# Minibinder recognition of an SRR1-like domain

The target was an SRR1-like domain-containing protein from leotiomyceta, possibly a single domain of it.

Target sequence: MPHAVEVERTTQSKRTSKTKVSSSRDLRQLQNLYNDTRDRYAGSSLAIAITHLLESKANPTVKRIVSLGLGSLKSTDQSRRLKQLTIFLAIAEQIKLRQPKLEIYAQDPSFSKTDEAFLQSLGVNILSTPSATELGDAAQYIDDSTLVYCPFLTLEAYELLFATGAVKFFIGDDFDALRVKWPKRSSGWNEVEALSRRFVQGLRKRIISGGDDFWDVEDKPFPMAMYFSAVQRQQDRQTKAKL

Starting binder: MEYLPEEERERRLSRVMLYNREQVEEARAFIERQVAESGGRATLDDIVAAYAAYFGDENARKQRPLLERVWDALRVP

The two are predicted to dock like this:
């Protein structure tokens, strides 16, 4: 190998490589951290619980999954963000076993180019929103065949999402647990009670258990649940109304 | 910087739309630390610059709307 050729290519490659290597190093670091988080998730009590819930024949058919509120992976609590992402992608992988053409989407107003590139490398399609006060492009992808992954949203975010009337299947906060997070008669309690009564009370609920072997104490994980609307549920509600 | 009463801060923070609650709390903690370290003199621009020093310019640009909304939720105008 000629030394002169190596030096010339190294110089040009160094300039281009420095830019690509810096970007590639960021993505490799995220990939390594994600792989570690995924390994911790695999075999956890949380993974077992979610897998069992997703196998239920009572679940609606899913053609797409949409994540809202993942946040940037370049944050003060990167580990916490990666755990939320890991659960999302594990759910998507499980559904793909039955739905090989599952469409996978994420939207968050905080996504950087690095976040988008990383998520895209994992098969996630990035949706745009003009602001944090609008549902943006995600609204077009939420219908009767969509699973919405939206744990840990602000109360106003849940209200905006649910007010569309299009959310029929979601994994989010356990709203019974969320309501009692605040003292009775507090504004937080009243807001969750109103949200639950308007949007959640009529849905089937499956509690997502476990996770002590996945979450750390400092993650402060909030309980999650799976909620869905089904034809059988409409029949059940008509029967209850006659009683 | 002068903080709003705690009850009003909590009420306003619950209205930061389409964000993860943990992102809102991270932004709050970051802002409060910058304000404390500056003896109450930090401006929003100072906070965004500090964020850029930690996480890079692009991340600071993407997070500025969140930081601004949390800043507005915490302080007297």
């Amino acid at each position: 190998m000629p030394h002169a050729v190596e030096v010339e290519r190294t110089t040009q490659s160094k300039r281009t490589s420095k830019t690509k290597v810096s970007s590639s190093r960021d993505l490799r670091q995220l990939q390594n951290l994600y792989n570690d988080t995924r390994d911790r998730y695999a075999g956890s009590s949380l993974a077992i619980a979610i897998t069992h819930l997703l196998e239920s024949k009572a679940n609606p058919t899913v053609k797409r999954i949409v994540s809202l509120g993942l946040g940037s992976l370049k944050s003060t609590d990167q580990s916490r963000r990666l755990k939320q992402l890991t659960i999302f992608l594990a759910i998507a992988e499980q559904i793909k076993l039955r739905q090989p053409k599952l469409e996978i989407y994420a939207q968050d107003p905080s996504f950087s180019k690095t976040d988008e590139a990383f998520l895209q490398s994992l098969g996630v399609n990035i949706l745009s929103t003009p602001s944090a006060t609008e549902l943006g492009d995600a609204a077009q992808y939420i219908d009767d065949s969509t699973l919405v992954y939206c744990p840990f949203l602000t109360l106003e975010a849940y209200e905006l999402l649910f007010a569309t009337g299009a959310v029929k299947f979601f994994i989010g906060d356990d709203f019974d647990a969320l309501r009692v997070k605040w003292p009775k008669r507090s504004s937080g309690w009243n807001e969750v009670e109103a949200l639950s009564r308007r949007f959640v009370q009529g849905l089937r609920k499956r509690i997502i258990s476990g996770g002590d072997d996945f979450w750390d104490v400092e993650d402060k994980p909030f309980p999650m649940a799976m909620y869905f609307s089904a034809v059988q549920r409409q029949q059940d509600r008509q029967t209850k109304a006659k009683l | 910087m002068e903080y709003l009463p705690e009850e009003e801060r909590e009420r306003r923070l619950s209205r930061v739309m389409l964000y993860n609650r943990e992102q809102v709390e991270e932004a709050r903690a970051f802002i409060e630390r910058q304000v404390a370290e500056s003896g109450g003199r930090a401006t929003l621009d100072d906070i965004v610059a500090a964020y850029a020093a930690y996480f890079g310019d692009e991340n600071a640009r993407k997070q500025r709307p969140l930081l601004e909304r949390v800043w507005d939720a915490l302080r007297v105008p």

Every structure and every effect on binding described here was predicted by computation, not measured.

## The central loop and helix 2

The first design made the edit p.Leu18Ile in the binder's central loop, where leucine grazed the target's Ala132, Thr154 and Ala157. Predicted binding was about the same, and the start remained the running best. Ile18 hydrogen-bonded to Thr154 through its backbone, but rearranging the hydrophobic side chain apparently offered little.

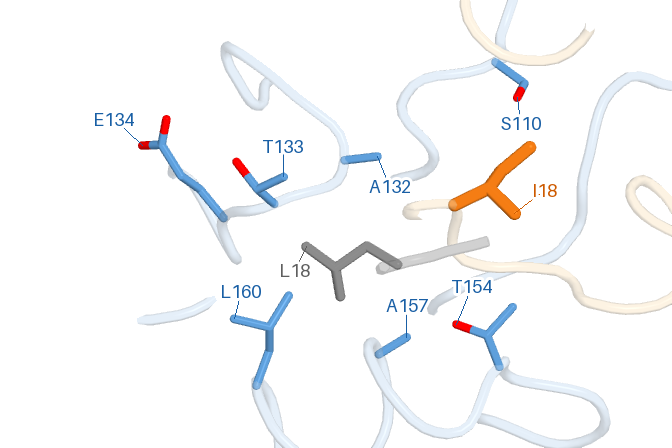
The edit p.Leu18Ile, with the old side chain gray, the new one orange, and target residues including Ala132, Thr154 and Ala157 blue. Only one of the repeated predictions is pictured each time, with dashes for its possible hydrogen bonds; some don't hold up in repeat predictions, and the text doesn't count them.

The next design combined p.Ser14Tyr, p.Glu22Asp and p.Glu26Asp. Binder Ser14 had brushed target Glu191, Glu22 had rested on target Arg80, and Glu26 had engaged target Thr76, Asp77 and Arg81. It scored below the running best. Tyr14 reached target Leu155, Lys181 and Trp182, and both aspartates paired with Arg80. However, Asp26 lacked glutamate's hydrogen bond to Thr76 and salt bridge to Arg81, a possible cost of shortening it.

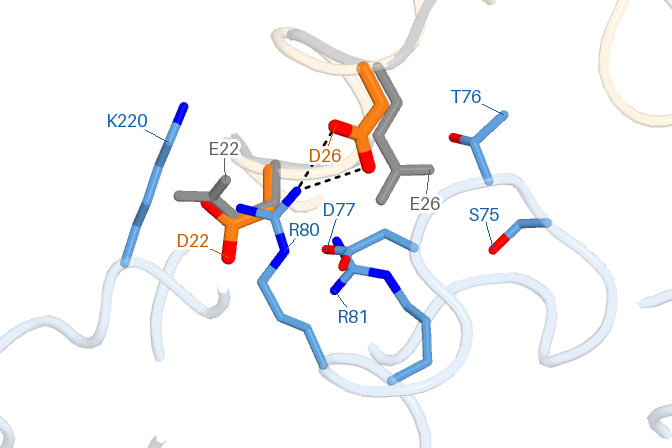
The edits p.Glu26Asp and p.Glu22Asp beside target Thr76, Asp77, Arg80 and Arg81.

The edit p.Arg21Tyr replaced an arginine that lay along target Phe152, Leu153 and Thr154 and formed a salt bridge with target Asp173. This design was predicted to bind worse. Tyrosine kept only the backbone hydrogen bond and packing with Phe152, suggesting that arginine's charge and reach mattered.

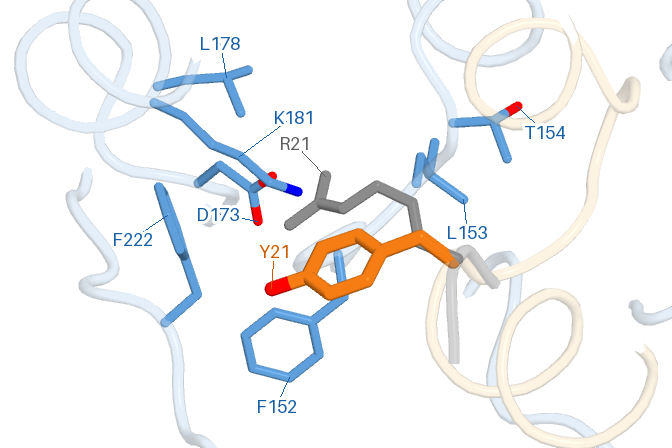
The edit p.Arg21Tyr with target Phe152, Leu153, Thr154 and Asp173.

Another design joined p.Asn20Asp, p.Phe55Trp and p.Asn59Val. In the binder, Asn20 had hydrogen-bonded to target Gly69 and Gln84, Phe55 had covered target Ser75 and Thr76, and Asn59 had hydrogen-bonded to target Ser72 and Lys74. Predicted binding was weaker. Asp20 paired with target Arg80 and Arg81, while binder Glu26 lost its salt bridge. Trp55 and Val59 both touched Lys74, but valine's side chain could not hydrogen-bond. Either loss may have contributed.

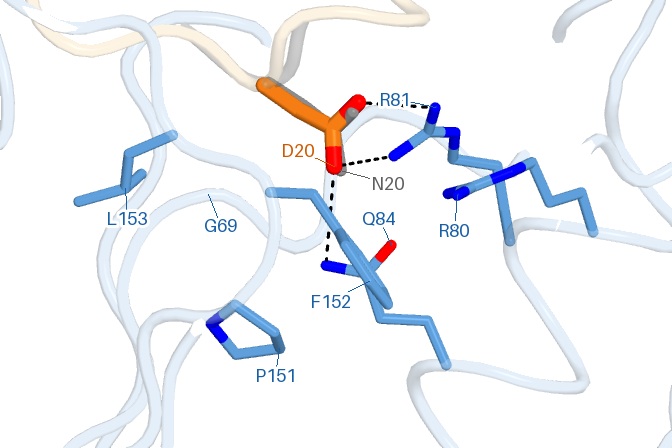
The edit p.Asn20Asp among target Gly69, Arg80, Arg81 and Gln84.

## Helices 2 and 4 against the target's polar loops

The edits p.Gln23Tyr, p.Glu58Asp and p.Asn59Asp altered hydrogen-bonding residues: Gln23 had bonded to target Ser110, Glu58 to the backbone of target Lys113, and Asn59 to target Ser72 and Lys74. The design scored far below the running best. Tyr23 met target Ser72, Arg81 and Ser110, and Asp59 paired with Lys74, but Asp58 found no lasting partner. These polar contacts may depend on side-chain length, although no edit was tested alone.

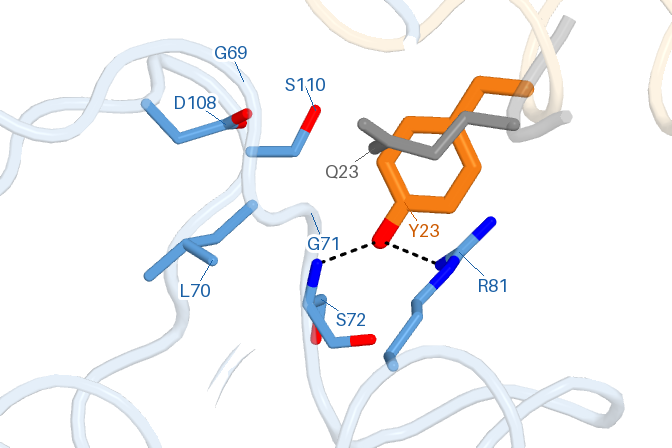
The edit p.Gln23Tyr near target Gly71, Ser72, Arg81 and Ser110.

Next came p.Asn20Val, p.Glu26Arg and p.Lys62Leu. Asn20 had bonded to target Gly69 and Gln84, Glu26 had paired with target Arg81, and Lys62 had skimmed the target loop from Pro109 to Ser112. By the model, this design was far less likely to bind. It could not be placed reliably on the target, so its contacts were unknown. Repulsion between the new Arg26 and Arg81 was one plausible cause.

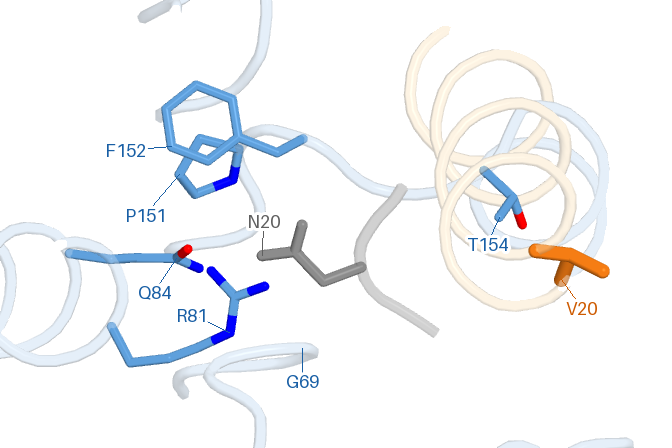
The edit p.Asn20Val, overlaid on the earlier design's pose, with target Gly69, Gln84 and Phe152.

## Helix 1 and the flanks of the interface

In the design with p.Ser14Val and p.Glu26Leu, the old serine had lightly touched target Glu191, and the glutamate had bonded to target Thr76 and Arg81. Predicted binding fell below that of the running best. Val14 nestled against target Leu155 and Trp182, while Leu26 touched only target Asp77. Leucine probably suited that polar patch poorly.

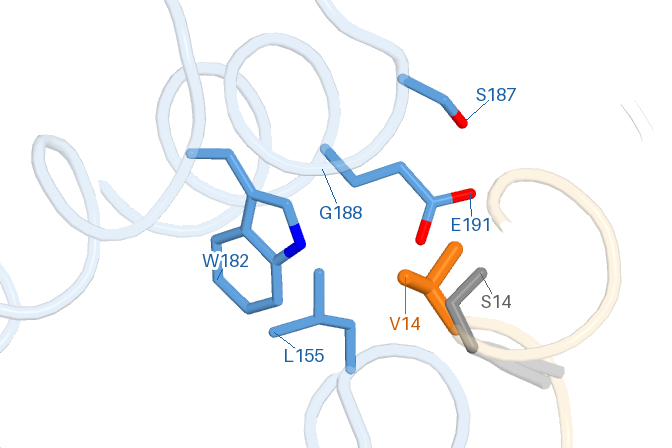
The edit p.Ser14Val facing target Leu155, Trp182 and Glu191.

The edits p.Ser14Met, p.Arg15Asn and p.Glu58Trp replaced the same serine, an arginine paired with target Glu156, and a glutamate lying against target Ser112 and Lys113. The design was predicted to bind worse. Met14 contacted target Leu155 and Trp182, Asn15 hydrogen-bonded to target Glu191, and Trp58 leaned on Lys113. These contacts perhaps failed to repay the lost salt bridge and the hydrogen bonds lost at binder positions 58 and 59.

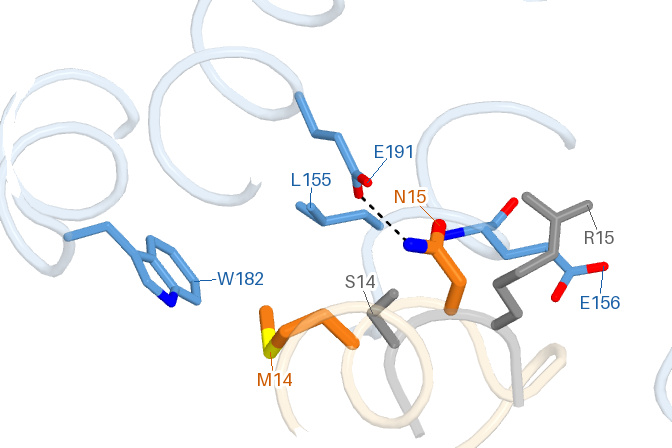
The edits p.Ser14Met and p.Arg15Asn with target Leu155, Glu156, Trp182 and Glu191.

On helix 4, p.Arg69Thr shortened a residue in marginal contact with target Ala132 and Thr133. The design scored about level with the running best and was not kept. Thr69 made no persistent contact, so the arginine seemed dispensable.

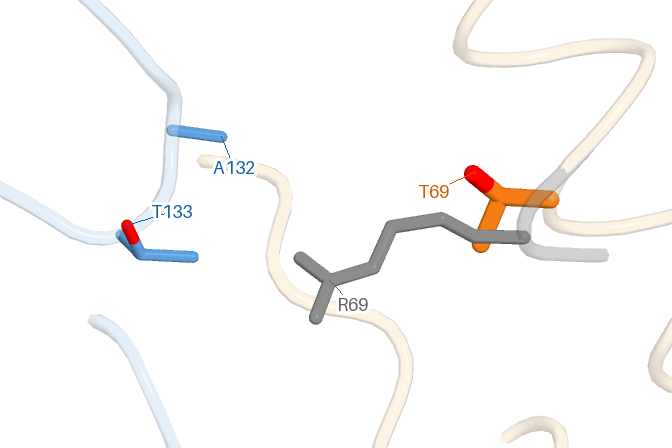
The edit p.Arg69Thr opposite target Ala132 and Thr133.

A further design carried p.Arg15Pro, p.Glu58Thr and p.Lys62His. Arg15 had paired with target Glu156, Glu58 had bonded to target Lys113, and Lys62 had grazed target Pro109 through Ser112. Predicted binding was weaker. His62 settled against Ser112, but Pro15 scarcely reached Glu156, Thr58 disengaged, and binder Tyr19 lost its backbone hydrogen bond to target Thr154. Besides removing a charge, proline may have distorted the helix leading into the central loop.

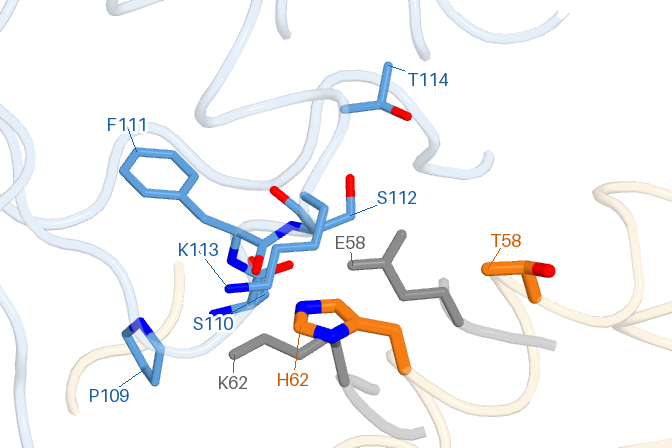
The edits p.Lys62His and p.Glu58Thr along target Pro109 through Thr114.

The edits p.Ser14Arg and p.Arg69Ser changed residues that had only brushed the target, at its Glu191 and at its Ala132 and Thr133, respectively. This design was predicted to bind better and became the running best. Arg14 lay against target Leu155, Trp182 and Gly188, hydrogen-bonded to target Ser187 and formed a salt bridge with Glu191. Ser69 had no stable contact. Though not isolated, Arg14 was the likelier contributor, offering a hydrocarbon stem to the hydrophobic patch and a charged tip to its polar rim.

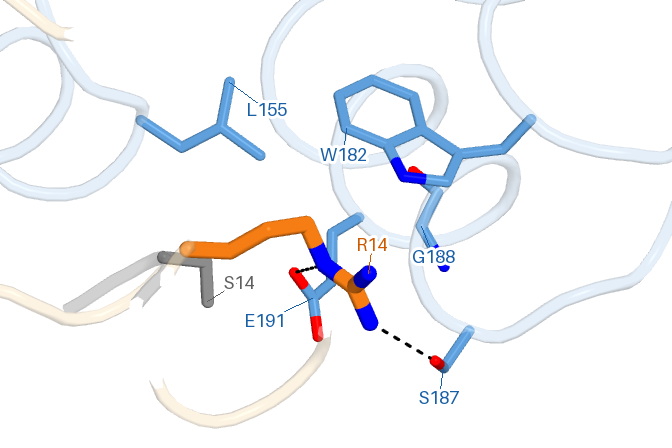
The edit p.Ser14Arg amid target Leu155, Trp182, Ser187 and Glu191.

## In and around the central loop

To that design were added p.Arg11Glu and p.Arg21Ile. Arg11 had just reached target Ser187, whereas Arg21 had spanned target Phe152 to Thr154 and paired with target Asp173. The result scored below the running best. Glu11 sat near the like charge of target Glu191, and Ile21 retained only Phe152. As with tyrosine at this position, losing the salt bridge was a likely cost.

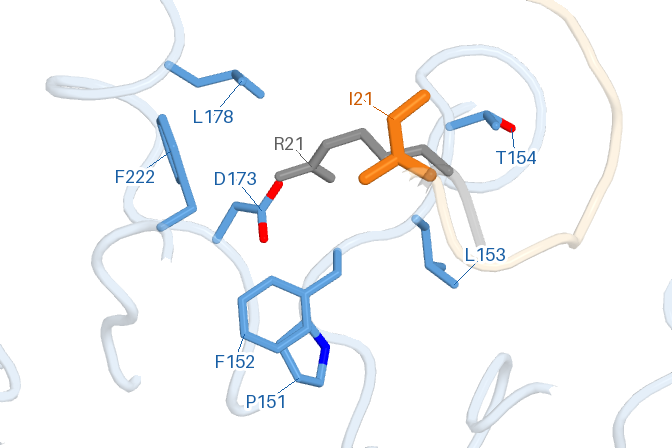
The edit p.Arg21Ile beside target Phe152, Thr154 and Asp173.

Another design brought together p.Met17Leu, p.Asn20Trp and p.Phe55Tyr. Met17 had touched target Ala132, Thr133 and Glu156, Asn20 had bonded to target Gly69 and Gln84, and Phe55 had covered target Lys74 to Thr76. Predicted binding was far weaker. Leu17 and Tyr55 kept their predecessors' neighbours, while Trp20 pressed against target Gly69, Leu70, Arg81, Gln84 and Phe152 without asparagine's hydrogen bonds. Its ring may have been too bulky, though the other edits could have contributed.

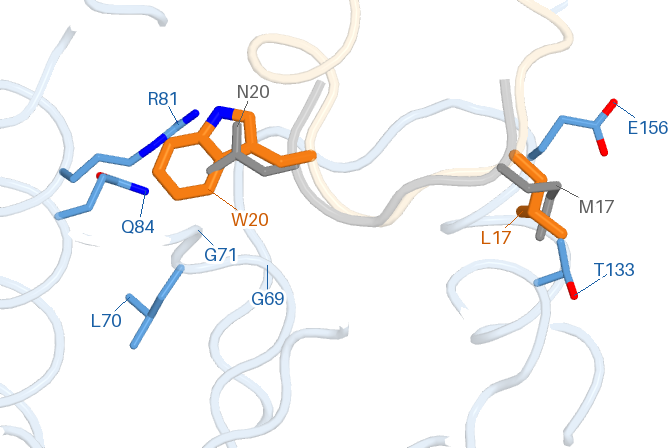
The edits p.Asn20Trp and p.Met17Leu with target Gly69, Gln84, Thr133 and Glu156.

On its own, p.Asn20Ser replaced the asparagine bonded to target Gly69 and Gln84. By the model, the design was more likely to bind, and it became the running best. Ser20 gave up those bonds and touched target Phe152. Elsewhere, binder Arg15 gained a salt bridge to target Glu191, binder Gln23 bonded to target Asp108, and binder Glu26 eased away from the like charge of target Asp77. A smaller side chain may have let the surrounding interface settle.

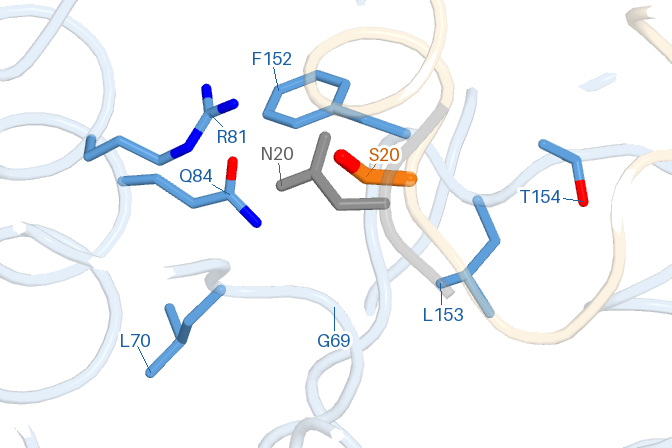
The edit p.Asn20Ser among target Gly69, Gln84 and Phe152.

The edits p.Met17Pro, p.Leu18Met and p.Glu22Asp followed. In the running best, Met17 touched target Thr133, Glu156 and Leu160; Leu18 lay against target Ala132, Glu134, Leu135 and Leu160; and Glu22 paired with target Arg80. Predicted binding was stronger, and all three edits were kept. Pro17 retained only Thr133, Met18 added target Ala157, and Asp22 preserved the salt bridge. Proline may have stiffened the loop while methionine filled the hydrophobic patch, but their effects could not be separated.

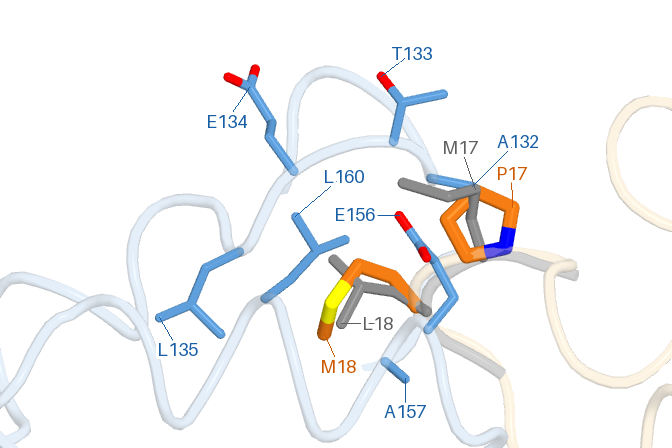
The edits p.Leu18Met and p.Met17Pro against target Ala132, Thr133, Leu135, Ala157 and Leu160.

## The interface as a whole

The best design overall carried p.Ser14Arg, p.Met17Pro, p.Leu18Met, p.Asn20Ser, p.Glu22Asp and p.Arg69Ser. It was predicted to bind far better than the start, with a confidently modelled interface.

Final binder: MEYLPEEERERRLRRVPMYSRDQVEEARAFIERQVAESGGRATLDDIVAAYAAYFGDENARKQRPLLESVWDALRVP

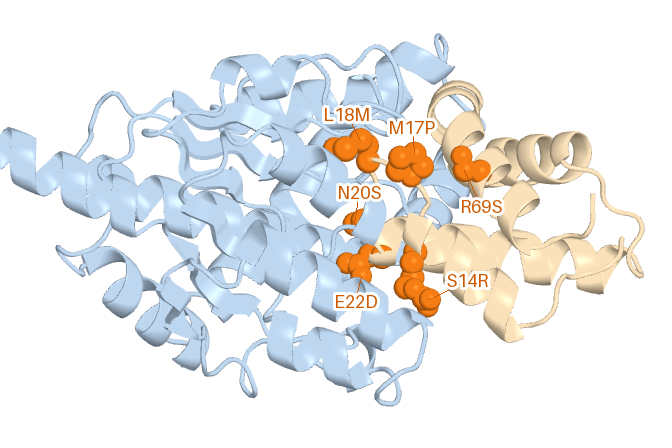
The final complex, with the target pale blue, the binder pale orange, and side chains that differ from the start as orange spheres.

The predictions favored a binder whose backbone hydrogen-bonded along target Phe152 to Glu156, flanked by complementary charges. Arginines at binder positions 14, 15 and 21 met target Glu191, Glu156 and Asp173, while an acid at 22 and glutamate at 26 met target Arg80 and Arg81. In the central loop, the preferred pattern was proline at 17, a flexible hydrophobic residue at 18 and a small serine at 20. Binder Gln23, Glu58 and Asn59 supplied hydrogen bonds to the target's polar loops, and binder Phe55 supplied aromatic packing.

The predictions disfavored replacing binder Arg21. On the less certain evidence of combined edits, they also disfavored bulky, branched or acidic residues at binder position 20, loss of arginine at 15, and changes to the length or polarity of positions 23, 26, 58 and 59. Designs that gained hydrophobic contact at position 14 while giving up salt bridges elsewhere were consistently predicted to bind worse.